User: The target is the hypervirulence associated protein TUDOR domain-containing protein from leotiomyceta, possibly just one domain of it.

Target sequence: MSASANTQSNTVVFSKEGDRPYVTPYVHKPTFRVGDPVYLLNSDGSREGPYEIASLPSAGKCTLSSGSGQPIRNGDEIGTDWVESA

Starting minibinder: GSLPSLEEMRELFRAALDALESDEDKRYLIRDMIRENESYMSEEERQAARRVMKGLGDEKLQDEAARAFYLAYLRINQ

Computed backbone of the complex, before any changes:
Amino acid sequence: MSASANTQSNTVVFSKEGDRPYVTPYVHKPTFRVGDPVYLLNSDGSREGPYEIASLPSAGKCTLSSGSGQPIRNGDEIGTDWVESA
Amino acid sequence: GSLPSLEEMRELFRAALDALESDEDKRYLIRDMIRENESYMSEEERQAARRVMKGLGDEKLQDEAARAFYLAYLRINQ
């Protein structure tokens, strides 16, 4: 079963009836915008948030703020590979 | 159809990670896999899968993530 978003295909197929599972290394690179709600992913597997994208200083980098406007991680740049849309 | 083994799933997961050039893309793949399977994963299993994002080359973390996805696969196909 494909997870069908109309705009990008994420093909992670563990099984179909009669077929063996496979994983296609097919990544959906998210597009973030200032104000988007996100979770920050921690190294222990937990999530923090939700927070908001406060800025996008460069490709693949963001900064986060809380709902009250407080900078998260002192406003440090965070790789967008460590956030997920809420 | 016959069910694959956990070892087959481990091999598939490792191969998928190895096919990607960058650590960022590997992390995006893991997030995509979690999103695709989340309704068949417990929170503990999702956390186990997320932990490999910090240790992309760590065999124990790879195995735990693959196990989490394997259990989702079994639930989808039982």

Advisor: All structures and outcomes here come from comparing computed models, not from measurements.

User: Would the binder's Arg27→Glu variant be a stronger or a weaker candidate?

Advisor: Much weaker, the prediction suggests. Arg27, in helix 2, forms a salt bridge with target Asp81 and rests against Trp82. With glutamate, no reliable binding arrangement emerges, probably because attraction to Asp81 becomes repulsion.

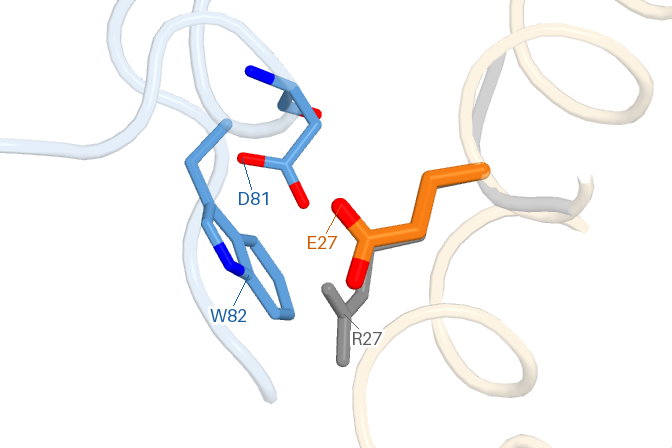
Arg27→Glu overlaid on the earlier pose by target Asp81 and Trp82, with the old side chain gray, the new orange and target residues blue. In every panel, a dashed line is a polar contact in that particular model; a bond that most other predictions lack is treated as absent in the text.

User: What is the expected affinity change for Leu20→Phe?

Advisor: None to speak of is predicted. This loop leucine touches target Pro25 and Val27, while phenylalanine keeps only Val27. The larger ring seems to add nothing, so the starting design remains the current lead.

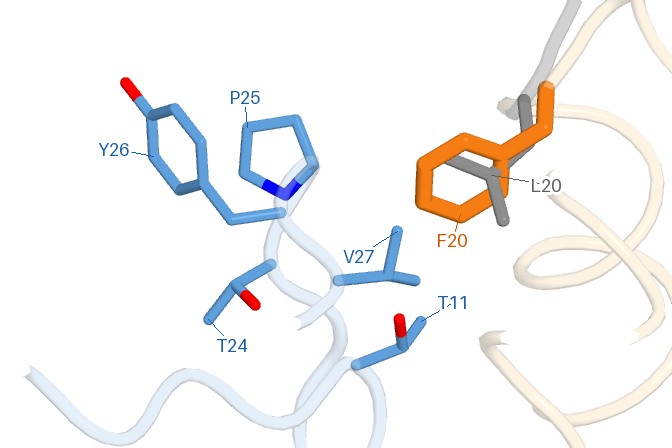
Leu20→Phe beside target Pro25 and Val27.

User: Is Ser2→Asn likely to make the binder stickier?

Advisor: No, likely unchanged in the model. Ser2, in the opening loop, only grazes target Arg20. Asn2 hydrogen-bonds to it through its backbone, but a bond at a presumably flexible chain end may be worth little.

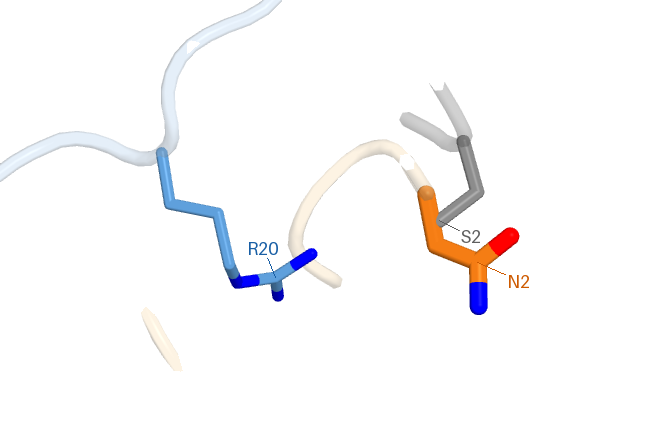
Ser2→Asn beside target Arg20.

User: Would Glu8→Arg make a stronger or a weaker candidate?

Advisor: Weaker, by the prediction. Glu8, in helix 1, forms a salt bridge with target Arg20. Arginine would bring two positive charges together, which may explain why the variant's placement becomes uncertain.

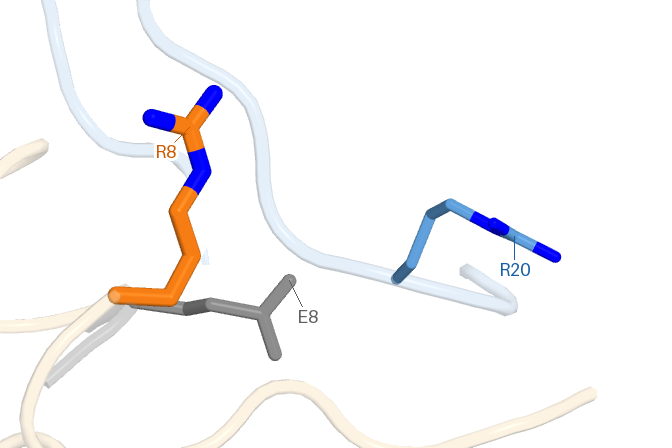
Glu8→Arg beside target Arg20.

User: How is affinity expected to change with Leu12→Phe + Glu24→Lys + Phe69→His?

Advisor: A large decrease is predicted. In the current lead, Leu12 contacts target Pro21 and Tyr22, Glu24 sits near the like-charged target Asp81, and Phe69 brushes target Phe14. Lysine might seem a good partner for Asp81, but the variant has no dependable docking, and no single mutation can be blamed.

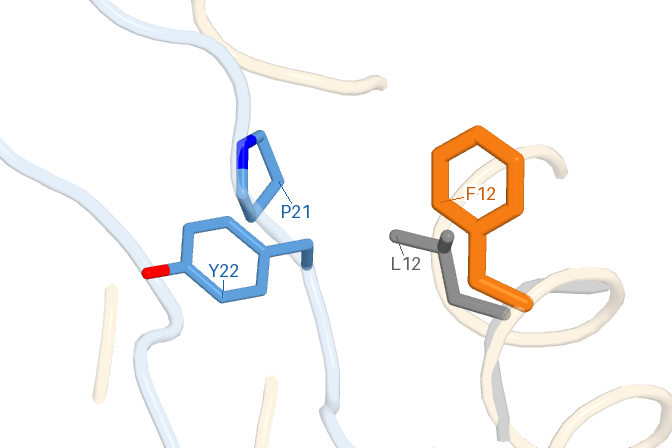
Leu12→Phe overlaid on the earlier pose by target Pro21 and Tyr22.

User: Is Lys54→Phe likely to make the binder stickier?

Advisor: Yes, the model suggests so. Lys54, in helix 3, touches only target Ser43, whereas phenylalanine also reaches Leu41, Asn42 and Trp82. The ring plausibly buries the hydrophobic surface of Leu41 and Trp82, outweighing binder Met53's lost contact with Trp82. This becomes the current lead.

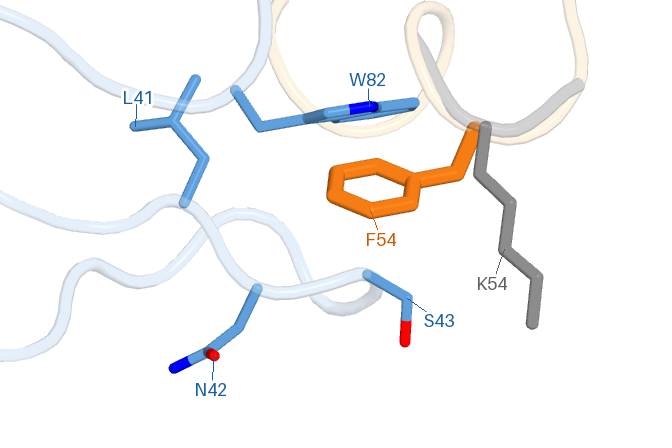
Lys54→Phe among target Leu41, Asn42, Ser43 and Trp82.

User: Would Tyr28→Trp + Gln47→Phe + Arg50→Leu be stronger or weaker?

Advisor: Far weaker in the prediction, with no trustworthy placement. Binder Tyr28 nestles among target Val27, Lys29, Pro30, Thr80 and Asp81, hydrogen-bonding to Thr80. Binder Gln47 and Arg50 lie against target Gly45, with Arg50 bonding to its backbone. Lost hydrogen bonds or crowding by larger rings could be responsible, but the effects cannot be separated.

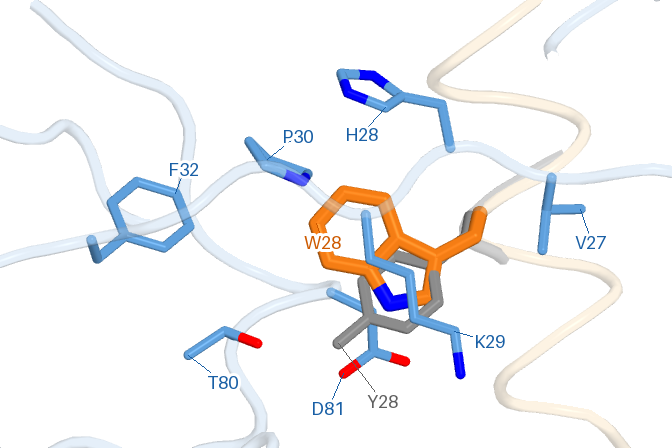
Tyr28→Trp near target Val27, Lys29, Pro30, Thr80 and Asp81.

User: What is the expected affinity change for Leu12→Asp?

Advisor: Essentially none is predicted. Leu12, in helix 1, now touches only target Pro21. Aspartate adds Tyr22 and Val23, a hydrogen bond to the Tyr22 backbone and a salt bridge with Arg20. The cost of stripping water from its charge, or contacts lost along binder helix 2, may cancel these gains.

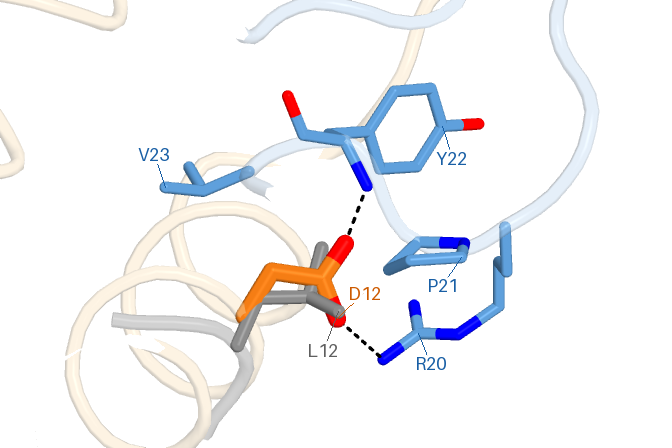
Leu12→Asp beside target Arg20, Pro21, Tyr22 and Val23.

User: Is Leu12→Ile likely to make it stickier?

Advisor: No, modelled binding is about the same. Isoleucine also extends to target Tyr22 and Val23, but binder Asp32 loses its hydrogen bond to the target His28 backbone. Neither mutation at position 12 displaces the current lead.

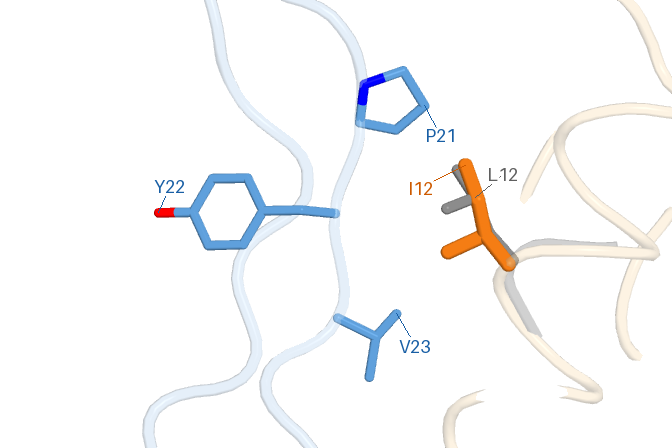
Leu12→Ile beside target Pro21, Tyr22 and Val23.

User: Would Phe69→Asn be a stronger or a weaker candidate?

Advisor: Weaker, as modelled. In the current lead, this helix 4 residue lies against target Phe14. Asparagine still touches it, but a small polar amide is probably a poorer partner for an aromatic ring. Binder Ala19 and Leu20 also lose contact with target Pro25.

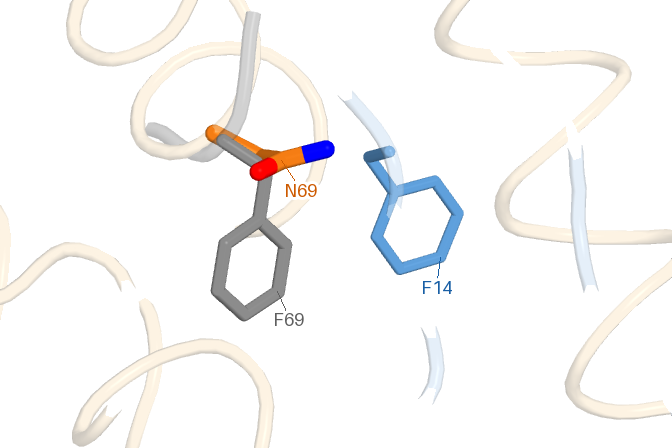
Phe69→Asn beside target Phe14.

User: And the expected affinity change for Phe69→Ile?

Advisor: No real change is predicted. Isoleucine keeps the contact with target Phe14. The same Pro25 contacts disappear, so they are unlikely to explain the asparagine result. Position 69 seems to need hydrophobic character more than a ring.

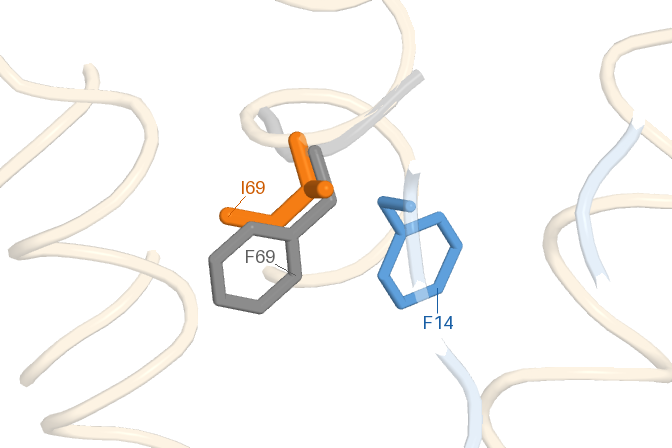
Phe69→Ile beside target Phe14.

User: Is Leu12→Asp + Asp32→Asn + Glu36→Gln likely to make the binder stickier?

Advisor: Yes, it is predicted to be stickier and becomes the current lead. Asp12 again bonds to the target Tyr22 backbone. Asn32 keeps the hydrogen bond to the target His28 backbone and now also rests against that residue. Position 36 has no lasting target contact before or after. Since Leu12→Asp alone is neutral, the gain probably involves removing negative charge from helix 2, though neither amide is tested separately.

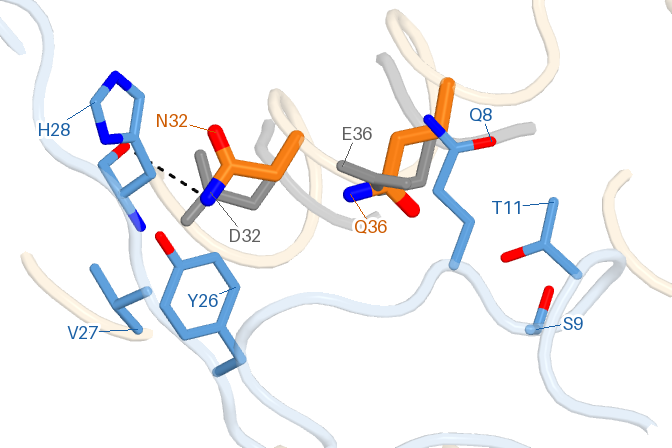
Asp32→Asn + Glu36→Gln near target Thr11, Tyr26, Val27 and His28.

User: Would Asp12→Glu + Phe13→Asn + Ile76→Gln be stronger or weaker?

Advisor: Much weaker, according to the prediction. Glu12 loses the bond to the target Tyr22 backbone, and Asn13 only skims target Val23, where Phe13 sat firmly. Position 76 stays clear of the target. Helix 1 appears to loosen, with binder Met9 and Ala16 also losing contacts, but each mutation's share is unknown.

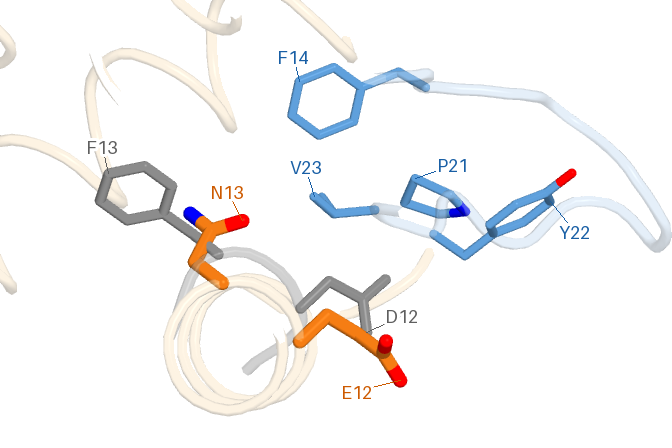
Asp12→Glu + Phe13→Asn near target Phe14, Pro21, Tyr22 and Val23.

User: What is the expected affinity change for Arg50→Gly?

Advisor: A predicted decrease. Arg50, in helix 3, bonds to the target Gly45 backbone and now forms a salt bridge with Glu84. Glycine loses both and may also destabilize the helix. Those costs apparently exceed any relief from removing a positive charge near target Arg47.

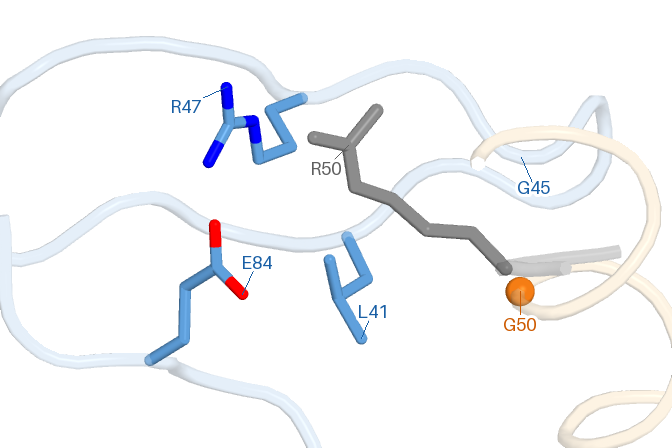
Arg50→Gly near target Leu41, Gly45, Arg47 and Glu84.

User: Is Glu8→Asp likely to make it stickier?

Advisor: No, the model shows little difference. In the current lead, Glu8 has no salt bridge with target Arg20 and just brushes Tyr22. Aspartate sits more snugly against Tyr22 and keeps the negative charge, so either acid seems acceptable.

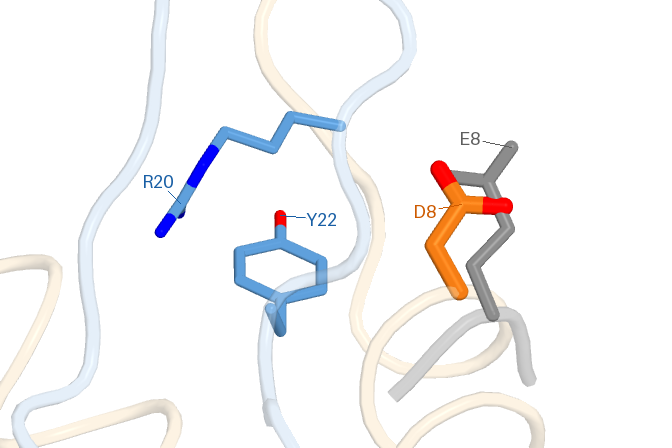
Glu8→Asp near target Arg20 and Tyr22.

User: Would Arg31→Leu be a stronger or a weaker candidate?

Advisor: Far stronger in the prediction, making it the current lead. Arg31, in helix 2, contacts target Leu41 and Glu84 and hydrogen-bonds to the backbones of Thr80, Asp81 and Val83. Leucine gives up those bonds and lies against Asp81 and Glu84, while binder Arg50 settles against target Leu41 and Glu84. Perhaps leucine avoids burying a charge and makes room for Arg50, though the contacts do not fully explain so large a gain.

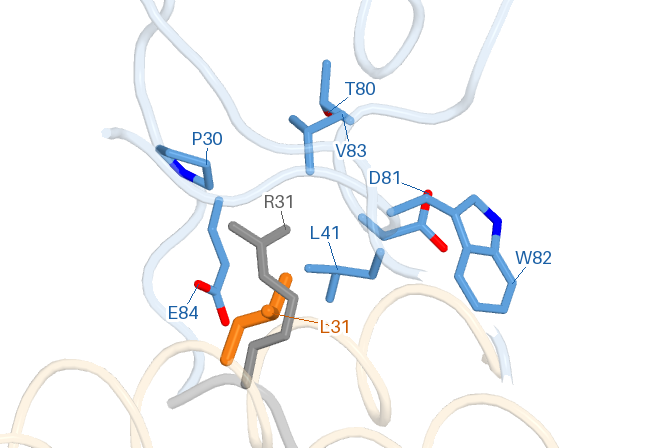
Arg31→Leu among target Leu41, Thr80, Asp81, Val83 and Glu84.

User: How is affinity expected to change with Glu24→Pro + Arg27→Gln + Leu29→Met?

Advisor: A decrease is predicted. Pro24 loses contact with target Asp81, and Gln27 still touches Asp81 and Trp82 but lacks the salt bridge. Met29 engages target Tyr26 and Val27 more fully than leucine, yet the binder shifts and Asp12 loses its bond to target Tyr22. The missing salt bridge is a plausible cause, consistent with Arg27→Glu, but is not isolated here.

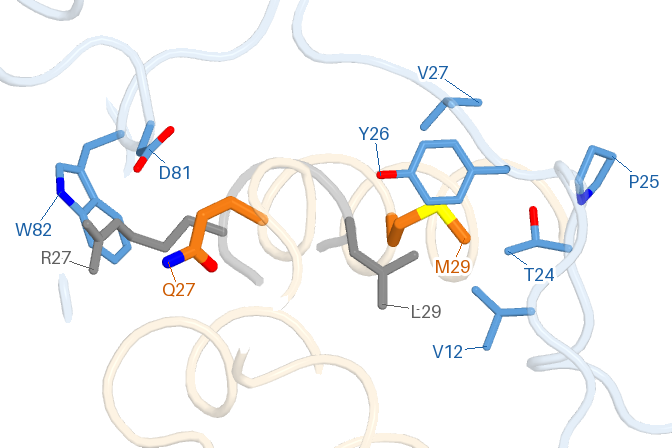
Leu29→Met + Arg27→Gln near target Tyr26, Val27, Asp81 and Trp82.

User: Which design is best overall?

Advisor: The one carrying Leu12→Asp + Arg31→Leu + Asp32→Asn + Glu36→Gln + Lys54→Phe. It is predicted to bind far better than the start, with a confidently modelled interface.

Final sequence: GSLPSLEEMREDFRAALDALESDEDKRYLILNMIRQNESYMSEEERQAARRVMFGLGDEKLQDEAARAFYLAYLRINQ

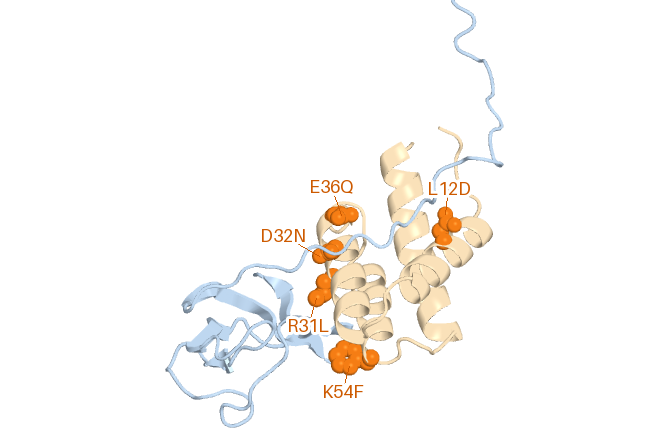
The final complex, with the target pale blue, the binder pale orange and side chains that differ from the start as orange spheres.

User: What does this target want from a binder?

Advisor: Around target Asp81, Trp82 and Glu84, the predictions favor arginines at binder positions 27 and 50 for salt bridges, a compact hydrophobic leucine at 31, and an aromatic ring at 54 covering target Leu41 and Trp82. Binder Tyr28 sits centrally, bonded to target Thr80, and looks worth keeping, although it is never changed alone.

Along target Pro21 to His28, they favor binder Asp12 and Asn32 bonding to the backbone, in combination with Gln36, and retain hydrophobic Phe13 and Leu20. Position 8 accepts either acid, and 69 accepts phenylalanine or isoleucine.

They disfavor charge reversals at 8 and 27, glycine at 50 and asparagine at 69. Extra hydrogen bonds alone are a poor guide: they bring no predicted gain at 2 or 12, and the large improvement at 31 comes despite losing them.